# Mutating a nanobody against a lytic transglycosylase

The target is a lytic transglycosylase from Erythrobacteraceae, possibly one domain of it.

Target sequence: MPITLSTALAALLLAPSAVPPEDAPAPITDLAQLPITEATAPRCAIAFAIVSQWQQEGDPRGQGWPDMQTGGAREFFVQAMAALMDAQRLDRSALLGVVARESERLQADGDDRIGAMMPACLSIKQAAGL

Starting nanobody, numbered sequentially along the chain: QVQLVESGGGLVQAGGSLRLSCTASGRTSGITNMAWFRQAPGKEREFLATVAWSSGATYYMDSVKGRFTISRDKGKNTVYLQMDSLKPEDTAVYYCTAIEGIFFGELYWGQGTQVTVSS

Every structure and binding outcome here is a computed prediction, and none is a measurement.

## L107D

Would L107D hurt how this nanobody sticks to the target? No, it is predicted to help. This CDR3 position rests against target A116 with either side chain, while binder Y59 gains contact with target Q126. Aspartate may suit a partly exposed spot better than leucine, though the contacts leave the cause open. This candidate becomes the template, the running best on which mutations are made.

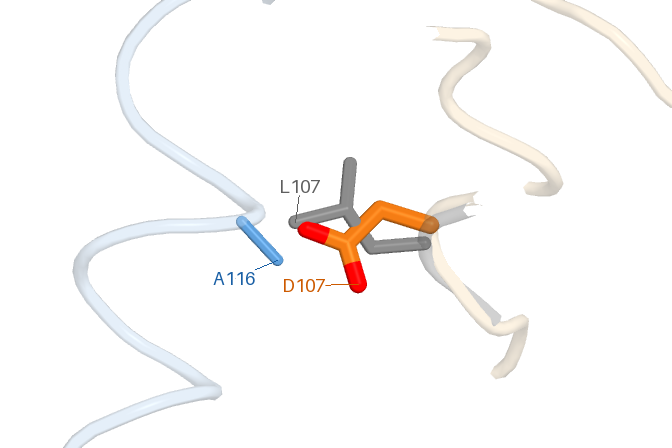
L107D beside target A116, with the old side chain gray, the new one orange and target residues blue. Throughout, dashed lines are the polar contacts of just the one model drawn; the description keeps to bonds found in a majority of the models.

## T50V and I99D

Do T50V and I99D cost us anything in binding? Yes, predicted binding falls, so the template stays. In CDR2, V50 still meets target P119, but in CDR3, D99 leaves that proline and only grazes target A116. Binder N33 also loses its hydrogen bond to target S123. Either the missing hydroxyl or the new charge could be responsible.

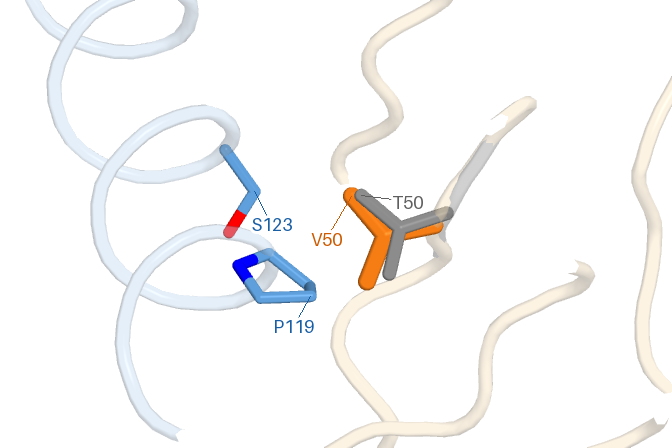
T50V with target P119 and S123.

## A57S

Is binding up, down or flat after A57S? Down, in the prediction. This CDR2 alanine brushes target S123 and A127. Serine adds a hydrogen bond to the S123 backbone, but binder Y59 loses target Q126. The bond may not repay the cost of stripping water from the hydroxyl, and we keep alanine.

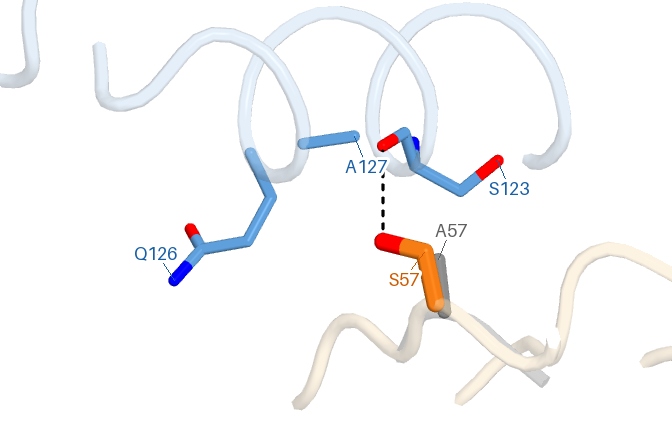
A57S near target S123, Q126 and A127.

## N33G

Would N33G weaken the nanobody's hold? Yes, it is predicted to hurt badly. In CDR1, N33 lies against target A120 and hydrogen-bonds to target S123. Glycine has no side chain for either job, and the candidate cannot be placed reliably on the target. This suggests an anchoring role for the asparagine, which stays.

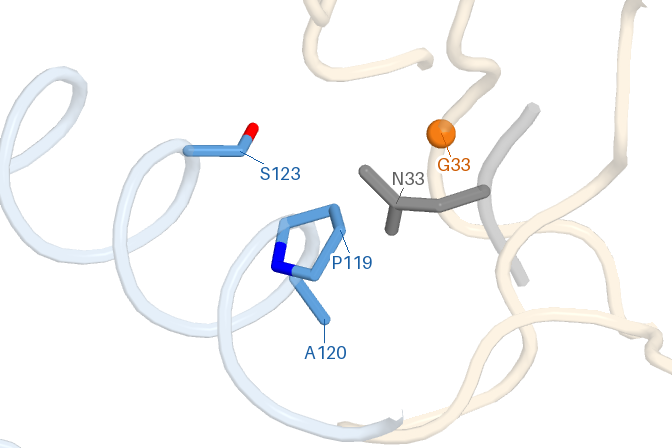
N33G with target P119, A120 and S123.

## T58S

Does T58S cost us any binding? Yes, some is lost in the model, so threonine stays. Both side chains only skim target Q126 from CDR2, but neighboring binder Y59 loses its contact with that glutamine. Removing the methyl group may therefore act indirectly.

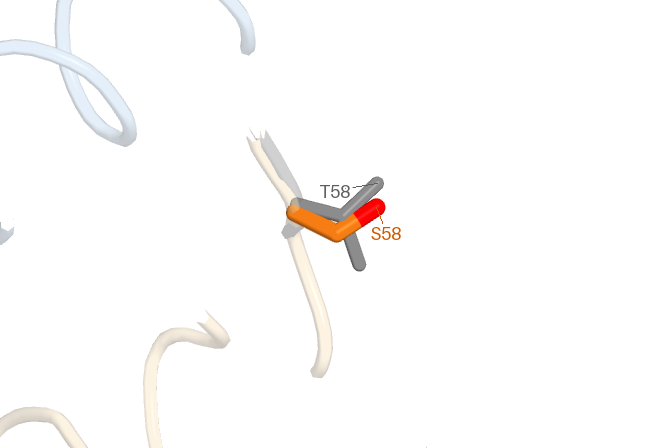
T58S, with no target residue close enough to be drawn.

## T58I and I102W

Up, down or flat: where does binding go with T58I and I102W? Far down, by prediction, and we keep neither. In CDR3, I102 sits against target A120, whereas W102 meets another patch, including target F48, M68 and F77. The nanobody shifts, and I58 grazes target Q79 instead of Q126. Binder N33, M61 and F103 lose their respective links to target S123, W65 and T40. Tryptophan's bulk plausibly drives the move, but it is not tested alone.

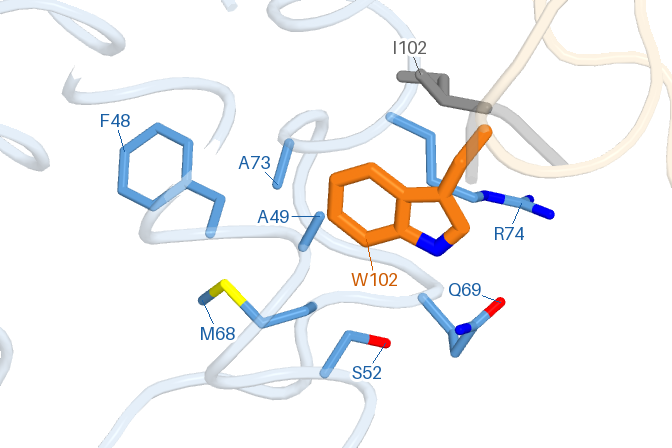
I102W among target F48, M68, R74 and neighbors, with the old binder laid onto the new pose.

## N33F and A57S

Would N33F with A57S hurt binding? Yes, the pair is predicted to hurt and is dropped. F33 touches target A120 and S123, but its ring cannot supply asparagine's hydrogen bond, and S57 finds no lasting contact. The binder's T58 backbone gains a hydrogen bond to target Q126, while Y59 loses target P66. Since A57S is unfavorable alone, we cannot simply blame phenylalanine.

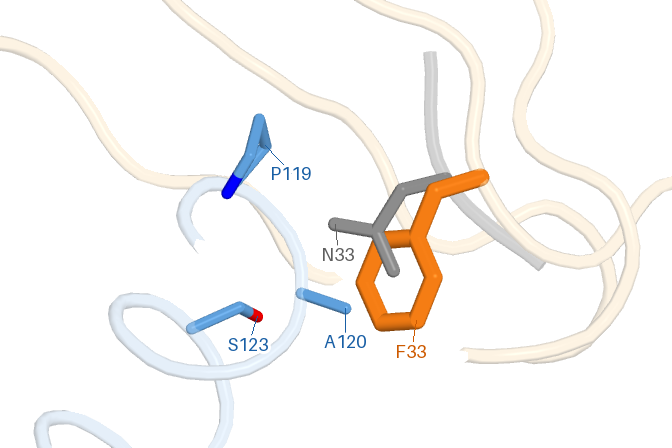
N33F beside target P119, A120 and S123.

## T58V and G105T

Is there a cost to T58V with G105T? Yes, modelled binding weakens, and the template stands. V58 remains at the fringe of target Q126. In CDR3, T105 keeps glycine's backbone hydrogen bond to target R113 and also leans on that arginine, but binder I99 loses target P119. The added bulk may nudge the loop, though either mutation could matter.

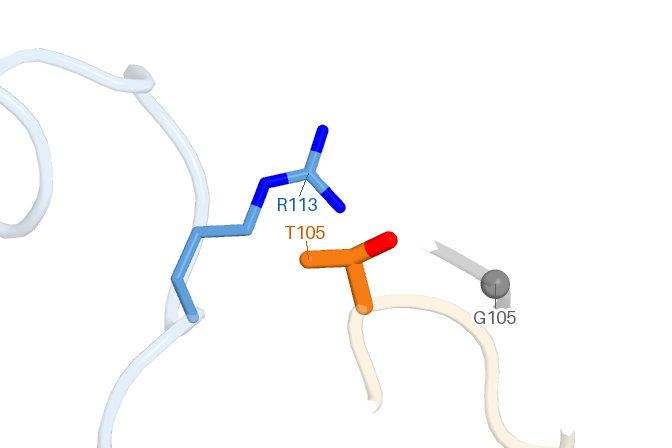
G105T beside target R113.

## T50S

Does binding rise, fall or hold after T50S? It is predicted to fall sharply. Serine keeps threonine's contact with target P119 and adds hydrogen bonds to the P119 backbone and target S123. Yet binder Y59 loses target Q126, and binder I99 loses P119. Threonine stays, its methyl perhaps supporting packing that the new bonds cannot replace.

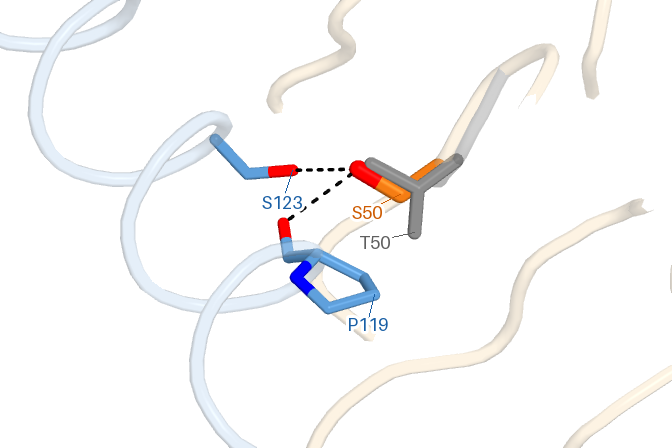
T50S with target P119 and S123.

## Y59H and F103S

Would Y59H and F103S loosen the nanobody's grip? Yes, severely in the prediction, so both are discarded. Binder Y59 covers target P66, L122 and Q126, while F103 in CDR3 lies against target I36, T40, R43 and M117. With smaller, more polar side chains at both sites, no dependable complex emerges. Lost nonpolar surface is a likely reason, though we cannot apportion it.

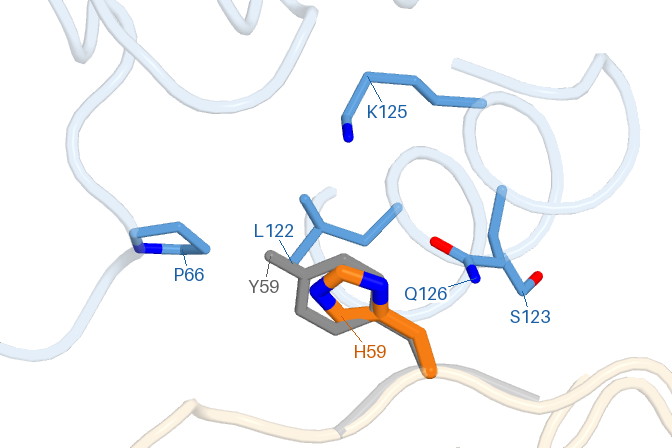
Y59H laid onto the earlier design's pose, near target P66, L122 and Q126.

## A35P and A57I

Up, down or flat after A35P and A57I? Predicted binding is far down, and the template stays. In CDR1, P35 presses on target P119, which alanine hardly reaches, and I57 replaces glancing contacts with firmer ones to target Q126 and A127. But the nanobody moves, and its F103 loses target T40. Proline's rigidity or isoleucine's bulk may disturb the overall fit.

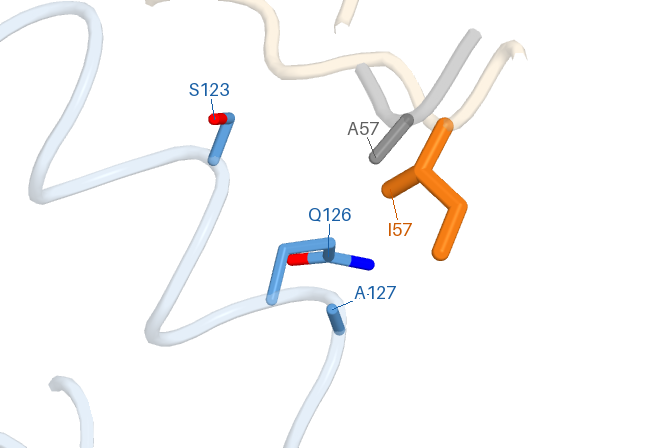
A57I with target S123, Q126 and A127.

## I102A and F103V

Do I102A and F103V cost us anything? No, the candidate gains predicted binding and becomes the template. A102 draws back from target A120. V103 gives up target I36 but keeps T40, R43 and M117, reaches C44 and C121, and hydrogen-bonds through its backbone to R43. Binder F104 also gains target A39. Smaller nonpolar side chains may let CDR3 settle closer to these helices, with the credit belonging to the pair.

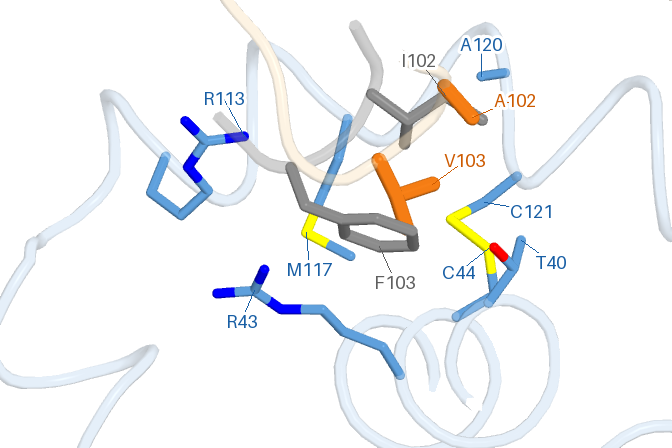
F103V and I102A among target T40, R43, C44, M117, A120 and C121.

## S55M and I99L

Would S55M and I99L hurt binding? No, they are expected to help, and both enter the template. Position 55 in CDR2 has no consistent target contact before or after. L99 trades isoleucine's contact with target P119 for light touches on A116 and A120. These contacts do not explain the gain.

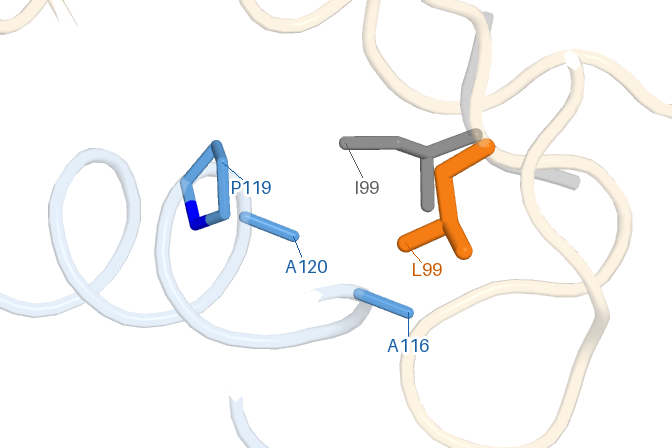
I99L near target A116, P119 and A120.

## G105V and D107L

Do we pay for G105V and D107L? Yes, computed binding drops, so we keep neither. V105 rests on target R113 and A116 but loses the backbone hydrogen bond to R113, while position 107 still meets A116. Binder V103 loses target T40 and its bond to R43, and F104 loses target A39. Valine may crowd the loop, but this candidate also undoes the favorable L107D.

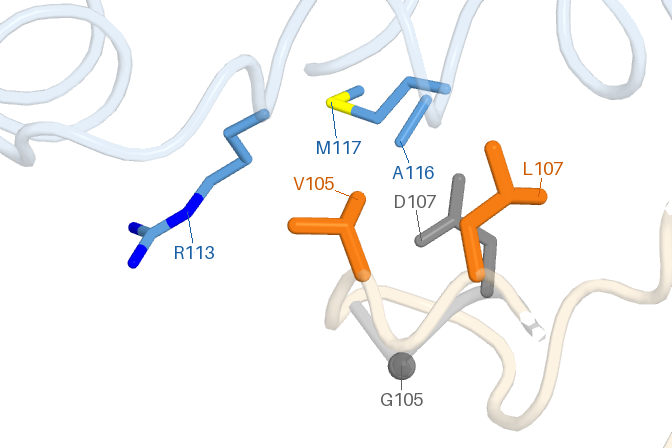
G105V and D107L with target R113, A116 and M117.

## A57G

Is binding up, down or flat with A57G? About flat, as modelled, and the template is unchanged. Glycine still brushes target S123 and gives up only a faint touch on A127, suggesting that alanine's methyl contributes little.

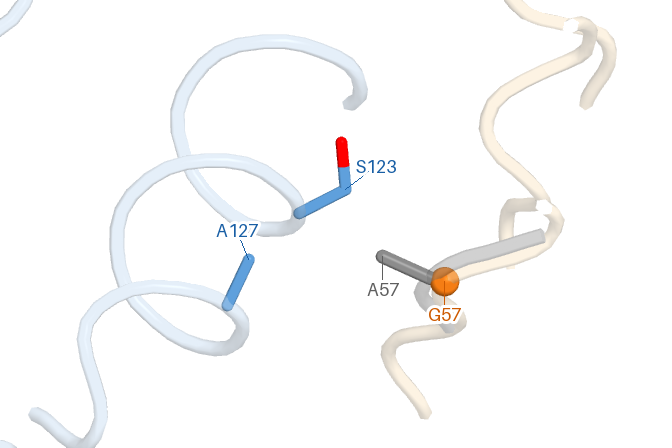
A57G near target S123 and A127.

## N33L and G105S

Would N33L with G105S hurt the interaction? Yes, the predicted loss is large, and neither is kept. L33 meets target P119 and A120 without the hydrogen bond to S123, and S105 loses the backbone bond to target R113. Binder V103 parts from target R43, and F104 from target A39. Binder E44, T58 and A102 gain links to target P60, Q126 and I36, respectively, but these apparently cannot compensate.

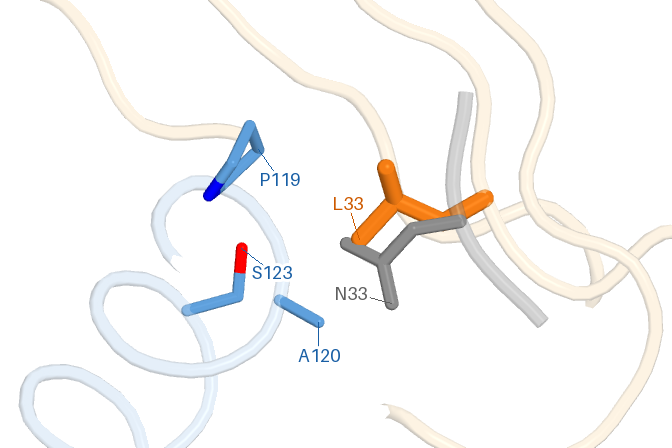
N33L beside target P119, A120 and S123.

## T50M and V103E

Do T50M and V103E cost us binding? Yes, a great deal in the prediction, so the template stands. Binder T50 fits against target P119, and V103 against target T40, R43 and M117, but the mutated nanobody has no trustworthy placement. Methionine may be too long, or glutamate may bury its charge unfavorably despite the nearby arginine.

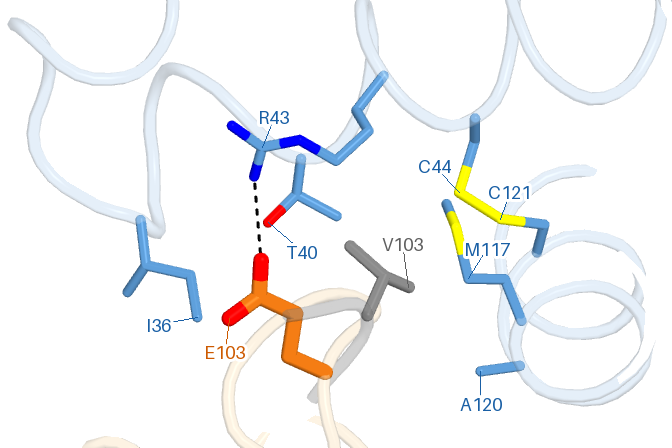
V103E among target T40, R43, M117 and neighbors.

## What this target wants from a binder

The best design carries S55M, I99L, I102A, F103V and L107D. It is predicted to bind far better than the start, with a confidently modelled interface.

Final sequence: QVQLVESGGGLVQAGGSLRLSCTASGRTSGITNMAWFRQAPGKEREFLATVAWSMGATYYMDSVKGRFTISRDKGKNTVYLQMDSLKPEDTAVYYCTALEGAVFGEDYWGQGTQVTVSS

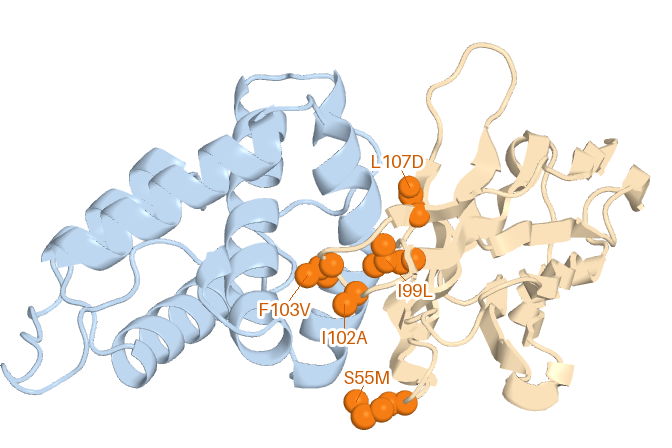
The final complex, with the target pale blue, the binder pale orange and side chains that differ from the start as orange spheres.

The predictions favor aromatic and nonpolar cover over target W65, P66, P119 and L122, supplied by binder F37, F47, Y59 and M61. They favor asparagine at binder position 33, bonded to target S123, and threonine at 50 against target P119. Nearby on the binder, they prefer threonine at 58 and alanine or glycine at 57.

In CDR3, they favor the compact pair A102 and V103, with a backbone bond to target R43, and F104 against target I36, A39 and R43. Target R113 takes a backbone bond from binder G105 and a salt bridge from E106, while aspartate is preferred to leucine at 107.

The predictions discourage enlarging binder positions 102 or 105, charging 99, or making 103 polar, although that evidence comes from paired mutations. They also discourage gaining a new contact at the expense of the surrounding fit.